Client: Which surface of Acinetobacter acylphosphatase does this nanobody cover?

The target: MQQGFYLTVMGKVQGVGYRRWFAKQAQAKGLTGYVKNLANGEVEAVIYGERCAVQEMLDQSLVGPSRAEVTYLHYRSYDQTDDQGFSIVR

The starting binder: QVQLQESGGGLVQPGGSLRLSCAASGSVISKSHVGWYRQAPGKQREPVAISLKTGITRYAEPVKGRFTISRDNAQNKVYLQMNSLKPEDTAVYYCWLLSTRLLLHSWGQGTQVTVSS

Predicted complex (target, then binder):
């Protein structure tokens, strides 16, 4: 069963290795989508894939790498049609 | 859908203490990320304390050492112990829950905390 989410991650999440860590987690789970820094200091991402893998990625997004301090996660349903892997967007 | 109900807010003098409680419908606290956020008039809602389901806790810098988040999984409740309260802690405090297993996220209705002489 496939699911997609758009999410924004808030806290100390830029300049701490978060996007690289996120992409590695998502790739290991077989998810497609992207992760990107926003100008407002937040990180946005799209994740798409198998339901359990997506749910695990949502849990992991609140953890982050050791240098990160995630304080909030917002997510909403998202249709994903074209991504063939998981990438970091600059 | 999970219902969250905060209680324990009120008026307190500077230096005082309050304990906020958040009751959840259903037995979901043990498998969820939970937190407390606050919103003062004219400001954005901001994090106060977060407890991940893995046991990790995080506190906003202004409240470190004064506030403690805790869980009672048997009673399906989340608490925020607030000590050494300051006027800048005045806000509406919201309980927050995220269950990724159930794909649910929920906010409580909020409870007012006012710290004033």
């Amino acid at each position: 069963m496939q699911q997609g989410f758009y999410l924004t991650v808030m806290g100390k999440v830029q300049g701490v290795g978060y996007r690289r860590w996120f992409a590695k987690q998502a790739q290991a789970k077989g998810l497609t989508g992207y992760v990107k820094n926003l100008a407002n200091g937040e990180v946005e991402a799209v994740i798409y894939g198998e339901r359990c893998a997506v749910q695990e990625m949502l849990d992991q997004s609140l953890v982050g790498p050791s240098r990160a301090e995630v304080t909030y996660l917002h997510y909403r349903s998202y249709d994903q049609t074209d991504d063939q892997g998981f990438s970091i967007v600059r | 859908q999970v219902q969250l109900q905060e209680s324990g807010g009120g008026l307190v003098q500077p230096g005082g203490s309050l304990r906020l409680s958040c009751a959840a419908s259903g037995s979901v606290i043990s498998k969820s990320h939970v937190g407390w956020y606050r919103q003062a008039p004219g400001k954005q809602r901001e994090p106060v304390a977060i407890s991940l389901k893995t046991g990790i806790t995080r506190y906003a810098e202004p409240v470190k050492g004064r506030f403690t988040i805790s869980r009672d999984n048997a009673q399906n409740k989340v608490y925020l112990q607030m000590n050494s309260l300051k006027p800048e802690d005045t806000a509406v405090y919201y309980c927050w829950l995220l269950s990724t297993r159930l794909l649910l996220h929920s906010w409580g209705q909020g409870t007012q905390v006012t710290v004033s002489s």

Consultant: It covers a helix bearing target Q55, L58, D59 and L62, and the neighboring strand from V70 to Y75. All effects on binding are estimated from modeled structures, with no experimental test. Numbering is sequential along each chain, without an antibody scheme. Each variant mutates the parent, meaning the best binder so far.

Client: Binder T100 rests against target L58 and hydrogen-bonds to D59, while binder R101 grazes target Q55. Does T100->P/R101->Y push affinity up or down?

Consultant: Down, in the prediction. P100 still touches target L58 and D59, and Y101 makes a backbone hydrogen bond to Q55. Proline has no hydroxyl for bonding to D59, a plausible cost, though either mutation could be responsible.

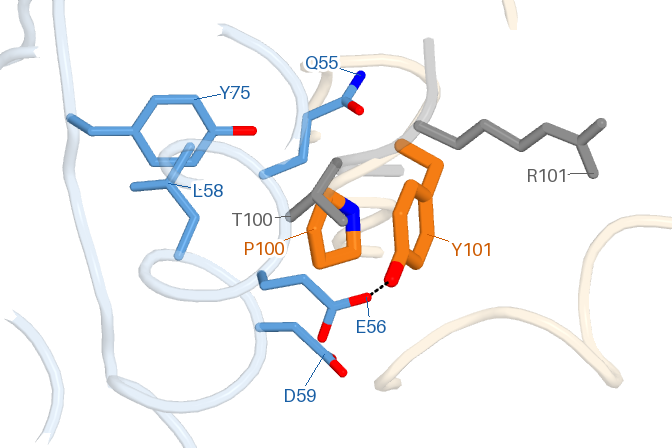
T100->P/R101->Y near target Q55, L58 and D59, with old side chains gray, new ones orange and target residues blue. Throughout, dashed lines are the polar contacts of just the one model drawn; the text goes by what most predictions agree on, which may be fewer bonds.

Client: Binder R58 hydrogen-bonds to the target backbone at L62, V63 and V70, and L98 contacts target Y75. Does R58->N/L98->F reduce binding?

Consultant: Yes, predicted binding falls. F98 spreads across target L62, L73 and Y75, but N58, now against E69, keeps only the V70 bond. Losing arginine's reach may outweigh the extra packing here.

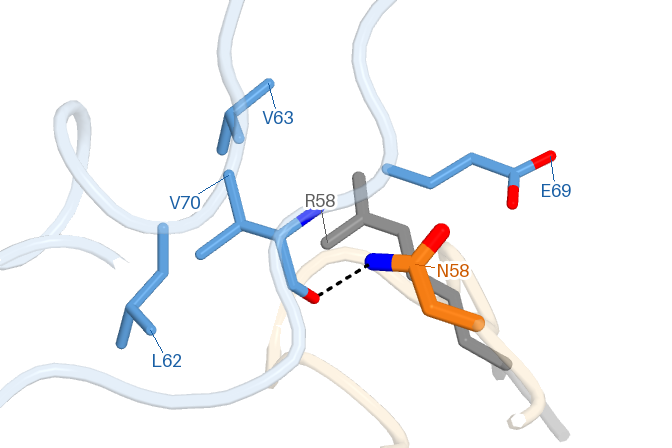
R58->N beside target L62, V63, E69 and V70.

Client: Binder R101 and L104 only brush target Q55 and Y75, respectively. Is the effect of R101->L/L104->N positive, negative or null?

Consultant: Roughly null, as modeled, so the parent stays. L101 forms backbone hydrogen bonds with target R51 and Q55, and N104 with Y75. Such bonds need no particular side chain, which may explain the indifference.

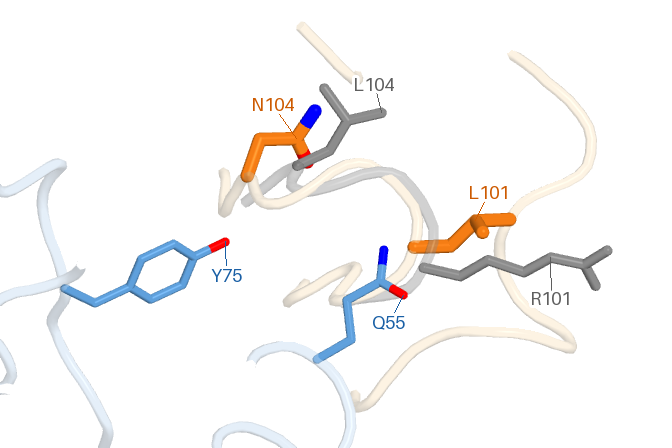
R101->L/L104->N with target Q55 and Y75.

Client: Binder H105 hardly reaches target Y75. I'd welcome your opinion on whether H105->F moves affinity up or down.

Consultant: Up, by prediction, and this becomes the parent. F105 lies against target Y72 and Y75, and binder P47 gains target M10 and Y72, although binder Y37 loses its bond to T71. A less polar ring probably suits those tyrosines better.

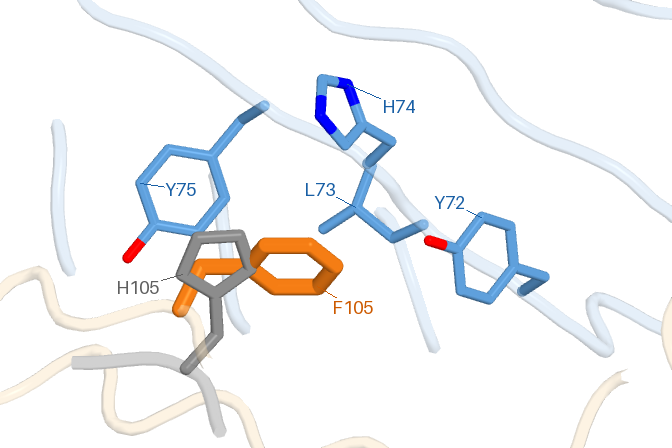
H105->F alongside target Y72, L73, H74 and Y75.

Client: Binder I50 sits against target T71. Does I50->Y weaken binding?

Consultant: Yes, a large drop is predicted. No reliable bound arrangement emerges, so new contacts cannot be described. Tyrosine may be too bulky this close to the strand.

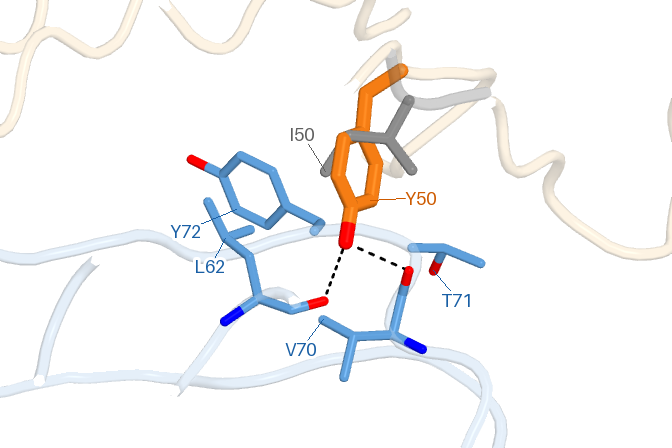
I50->Y near target L62, V70, T71 and Y72.

Client: Binder L52 contacts target L62, and S99 skims target Y75. Is L52->M/S99->D positive, negative or neutral for affinity?

Consultant: About neutral in the model, and neither mutation is kept. M52 still meets target L62, while D99 has no lasting contact. Methionine seems an adequate hydrophobic substitute for leucine.

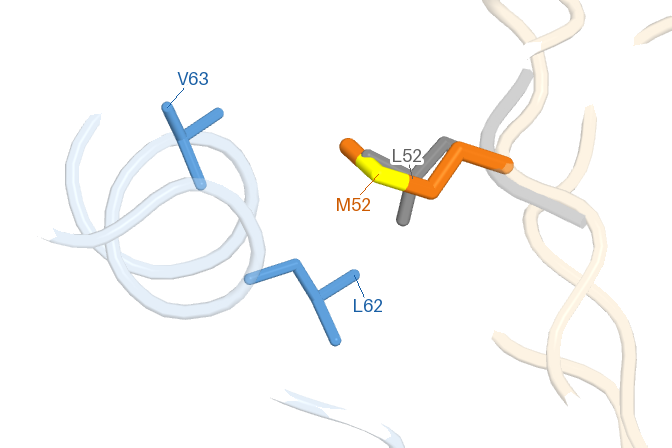
L52->M next to target L62 and V63.

Client: Binder L52 touches target L62, and in this parent L104 has a backbone hydrogen bond to target Y75. Which way does L52->P/L104->Y move affinity?

Consultant: Down, as computed. P52 loses steady contact, Y104 only grazes target Y75, and binder F105 slips off that tyrosine. Proline may distort CDR2, but both ends of the interface change, so the blame is unclear.

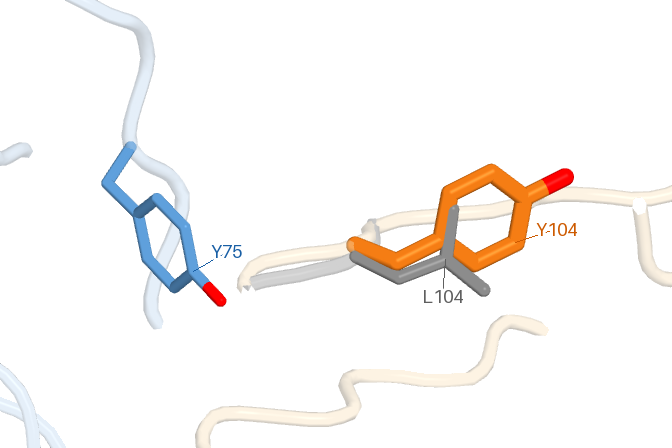
L104->Y beside target Y75.

Client: Binder R58 bonds to the target backbone and leans on E69, while F105 covers target Y72 and Y75. Does R58->L/F105->W reduce binding?

Consultant: Yes, severely in the prediction, which yields no trustworthy placement. Leucine cannot replace arginine's hydrogen bonds, and tryptophan may crowd the tyrosines, but both explanations are conjecture.

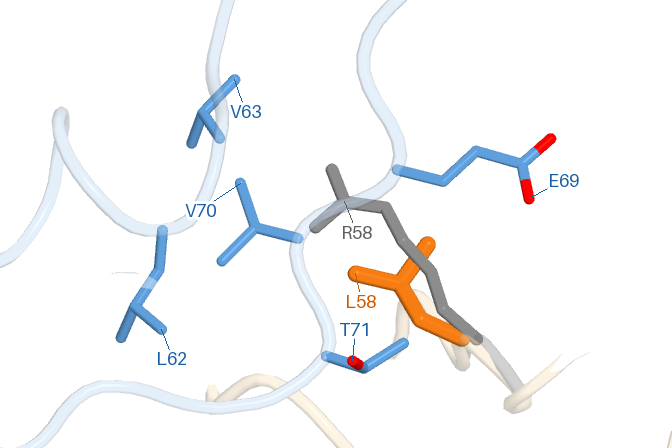
R58->L laid onto the parent's pose, with target L62, V63, E69 and V70.

Client: Binder R58 has those same partners, L98 meets target L73 and Y75, and L103 meets target F5, R51 and Q55, with a backbone bond to Y75. Is the effect of R58->N/L98->F/L103->F positive, negative or null?

Consultant: Positive, as predicted, and all three enter the parent. N58 holds target E69 and the V70 backbone, F98 adds target L58 and L62, and F103 adds target Q3, V54 and L58. The larger rings probably fill space between helix and strands. R58->N/L98->F lost earlier, which points toward F103, but F105 is also present now, so the combination may matter.

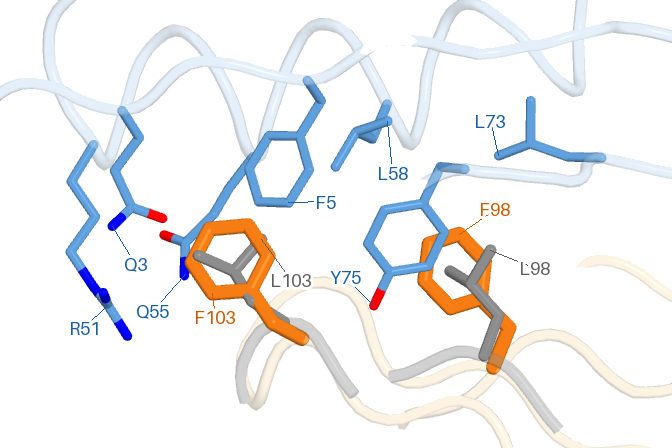
L98->F/L103->F among target Q3, F5, R51, Q55, L58, L73 and Y75.

Client: Binder N58 touches target E69 and bonds to the V70 backbone, and F105 spans target Y72 and Y75. Does N58->K/F105->V send affinity up or down?

Consultant: Far down, by the model's estimate. K58 bonds to the target backbone at L62 instead, and V105 reaches only Y75. Binder P47 also leaves target Y72, suggesting a looser hold along the strand.

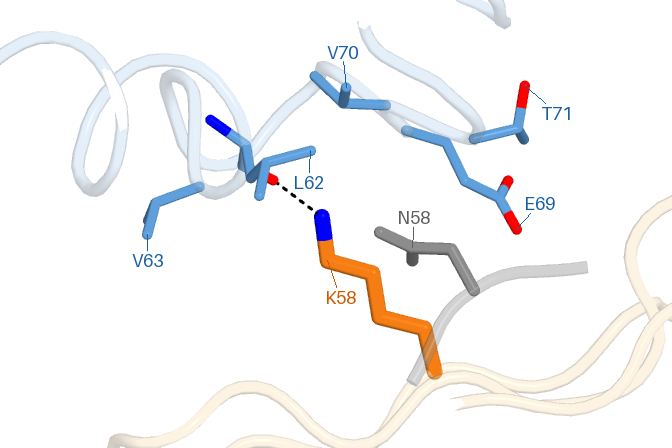
N58->K with target L62, V63, E69, V70 and T71.

Client: Neither binder V28, in CDR1, nor S99, in CDR3, consistently touches the target. Does V28->I/S99->N reduce binding?

Consultant: No, predicted binding increases, and both are carried forward. Neither new residue makes a steady contact, so the interface contacts do not explain the gain.

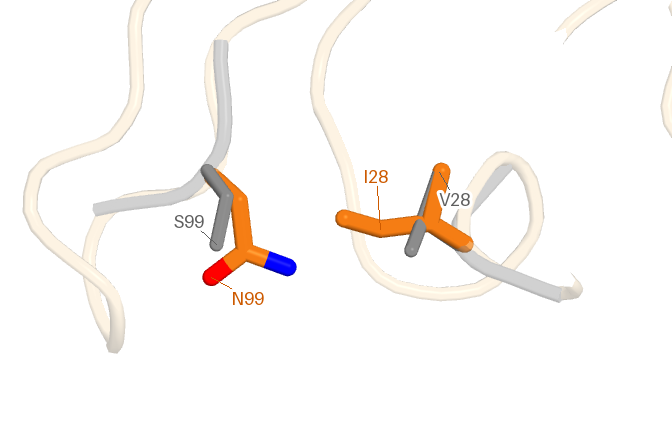
V28->I/S99->N, with no target residue near enough to draw.

Client: Binder N58 holds target E69 and V70, F98 covers target L58, L62, L73 and Y75, and F105 meets target Y72 and Y75. Is N58->S/F98->R/F105->Y positive, negative or null?

Consultant: Strongly negative in the prediction, with no dependable bound structure. Burying arginine's charge among leucines is a likely problem, though the other mutations may contribute.

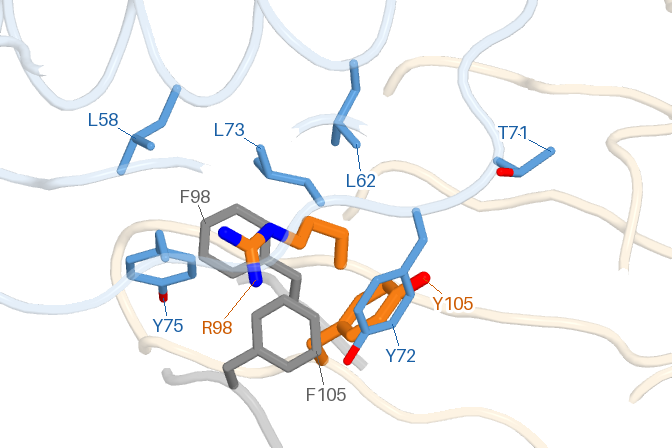
F98->R/F105->Y near target L58, L62, Y72, L73 and Y75.

Client: With binder F105 lying on target Y72 and Y75, does F105->D alone raise or lower affinity?

Consultant: It lowers the expected affinity. D105 retains target Y75 but loses Y72, and binder P47 loses target M10. A short, charged side chain presumably cannot bridge the tyrosines as a ring does.

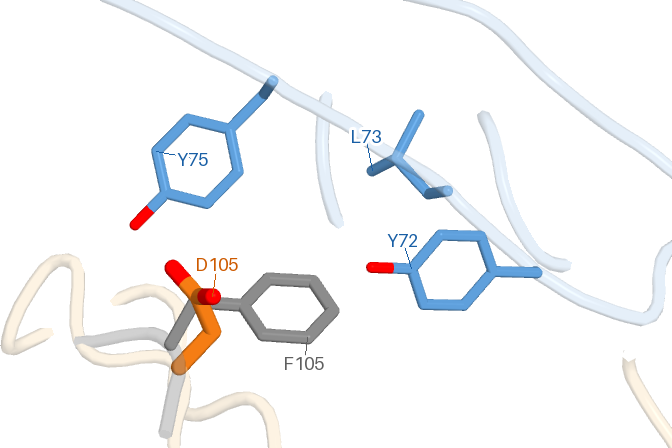
F105->D beside target Y72, L73 and Y75.

Client: Binder F98 nestles among target L58, L62, L73 and Y75, and R101 has a backbone bond to target Q55. Does F98->N/R101->L weaken binding?

Consultant: Yes, modeled binding weakens. N98 hydrogen-bonds to target Y75 but abandons the leucines, while L101 adds a backbone bond to target R51. R101->L appeared in a neutral variant earlier, so lost hydrophobic contact at 98 is the likelier cause.

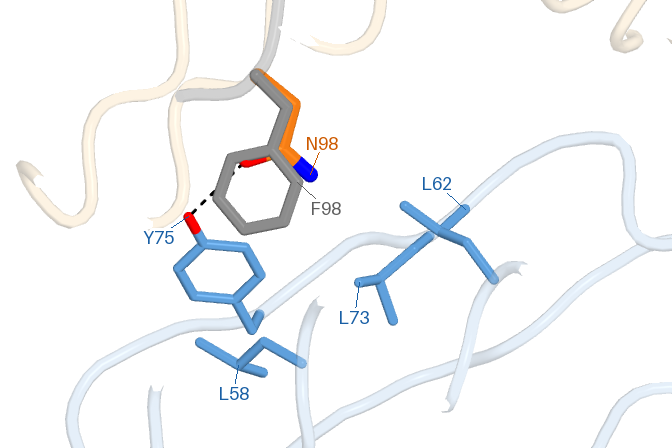
F98->N amid target L58, L62, L73 and Y75.

Client: Binder L52 now contacts target L62 and V63, and F105 still meets target Y72 and Y75. Is the effect of L52->P/F105->L positive, negative or null?

Consultant: Negative, by a wide predicted margin. P52 scarcely reaches target L62, and L105 keeps only Y75. Thinning the packing on helix and strand together probably accounts for the drop.

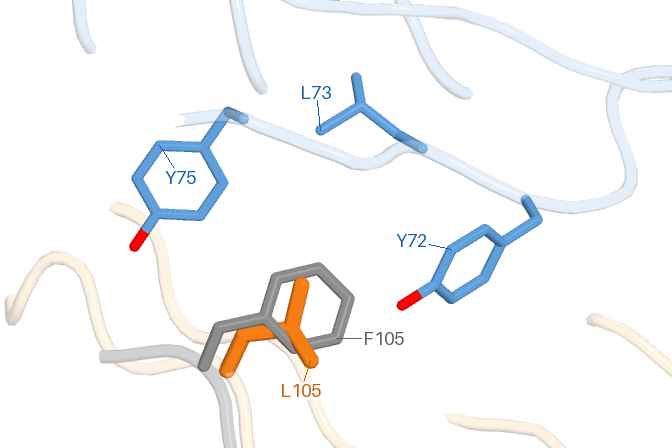
F105->L with target Y72, L73 and Y75.

Client: In the binder's CDR2, I50 touches target T71, L52 touches L62 and V63, and N58 engages E69 and V70. Does I50->H/L52->M/N58->V push affinity up or down?

Consultant: Sharply down, as computed. H50 picks up a bond to the target's V70 backbone, M52 keeps only V63, and V58 rests on E69 and T71 without hydrogen bonding. Binder P47 loses target M10 and Y72, so the new bond may come at the price of a poorer overall fit.

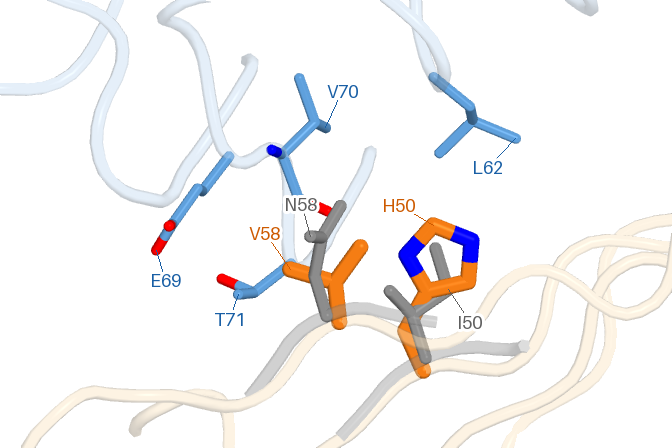
I50->H/N58->V near target L62, E69, V70 and T71.

Client: Binder I50 rests on target T71, K53 forms a salt bridge with target D59, and L104 brushes target Y75. Does I50->G/K53->W/L104->S reduce binding?

Consultant: Yes, predicted binding falls steeply, and the binder's position is uncertain. Glycine removes a packing side chain and tryptophan removes the charge facing target D59, either of which could be costly.

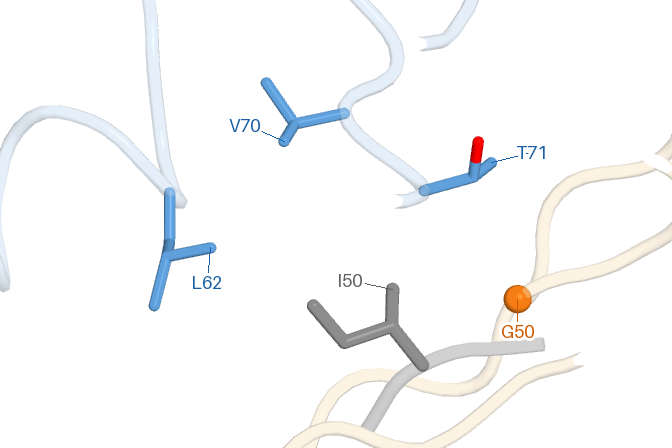
I50->G beside target L62, V70 and T71.

Client: Binder N58 leans on target E69 and bonds to the V70 backbone. Is N58->Y alone positive, negative or null?

Consultant: Very negative in the model. Y58 keeps the E69 contact but loses the hydrogen bond. A compact amide probably meets the target backbone at a distance and angle that a long, rigid ring cannot.

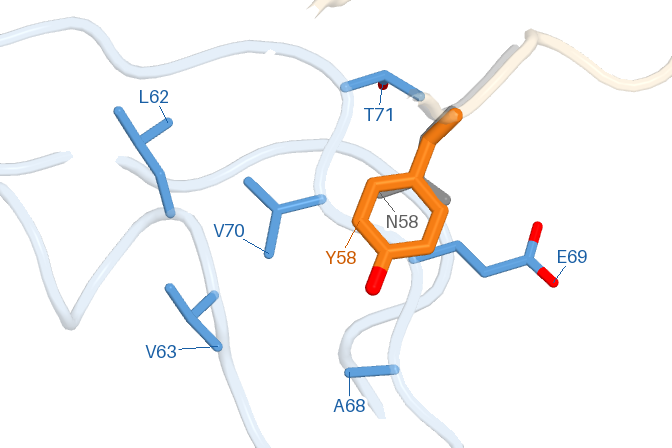
N58->Y among target L62, V63, E69, V70 and T71.

Client: Binder F103 contacts target Q3, F5, R51, Q55 and L58, with a backbone bond to Y75, which binder L104 grazes. Which way does F103->W/L104->D take affinity?

Consultant: A long way down, by prediction. W103 hydrogen-bonds to target Q55 but loses Q3, R51 and the Y75 bond, while D104 makes no stable contact. Binder F98 also leaves target L58 and L62. The larger ring may wedge CDR3 away, although aspartate could share the blame.

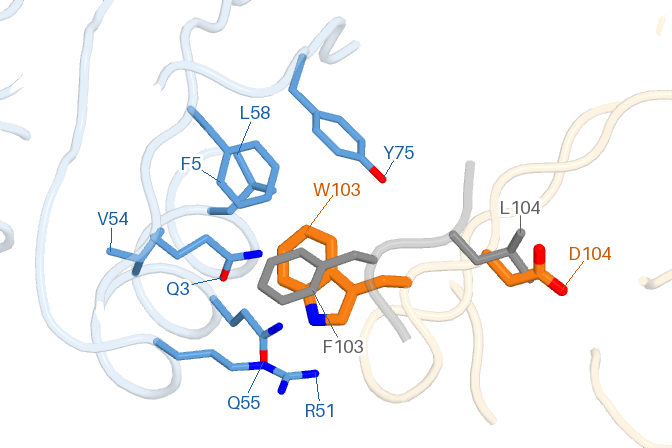
F103->W/L104->D with target Q3, F5, R51, Q55, L58 and Y75.

Client: Which design comes out best overall?

Consultant: The one carrying V28->I/R58->N/L98->F/S99->N/L103->F/H105->F. It is predicted to bind far better than the start, and its interface is modeled with confidence.

Its sequence: QVQLQESGGGLVQPGGSLRLSCAASGSIISKSHVGWYRQAPGKQREPVAISLKTGITNYAEPVKGRFTISRDNAQNKVYLQMNSLKPEDTAVYYCWLFNTRLFLFSWGQGTQVTVSS

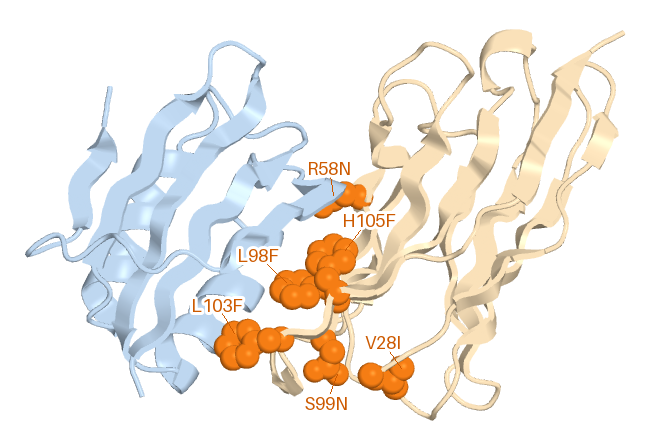
The whole final complex, with the target pale blue, the binder pale orange and side chains that differ from the start as orange spheres.

Client: What does this target want from a binder?

Consultant: The predictions favor phenylalanines in CDR3: F98 against the target's leucines and Y75, F103 between target F5 and the helix, and F105 across target Y72 and Y75. Only the benefit of F105 is shown in isolation.

In CDR2, they favor medium-sized hydrophobic residues at 50 and 52, facing target T71 and L62, and, alongside those phenylalanines, an asparagine at 58 bonding to the target's V70 backbone. Binder H33, K53 and T100 give target D59 polar partners, while framework Y37 and P47 cover target Y72. Binder I28 and N99 are favored as a pair, for no evident reason, and 101 and 104 tolerate some change.

The predictions disfavor tyrosine at binder 50 or 58 and aspartate at 105. Less certainly, because the mutations come in combinations, they argue against proline at 52 or 100, polar or charged residues at 98, aliphatic residues at 105, and tryptophan at 103 or 105. They favor side chains that fill the hydrophobic surface without displacing their neighbors.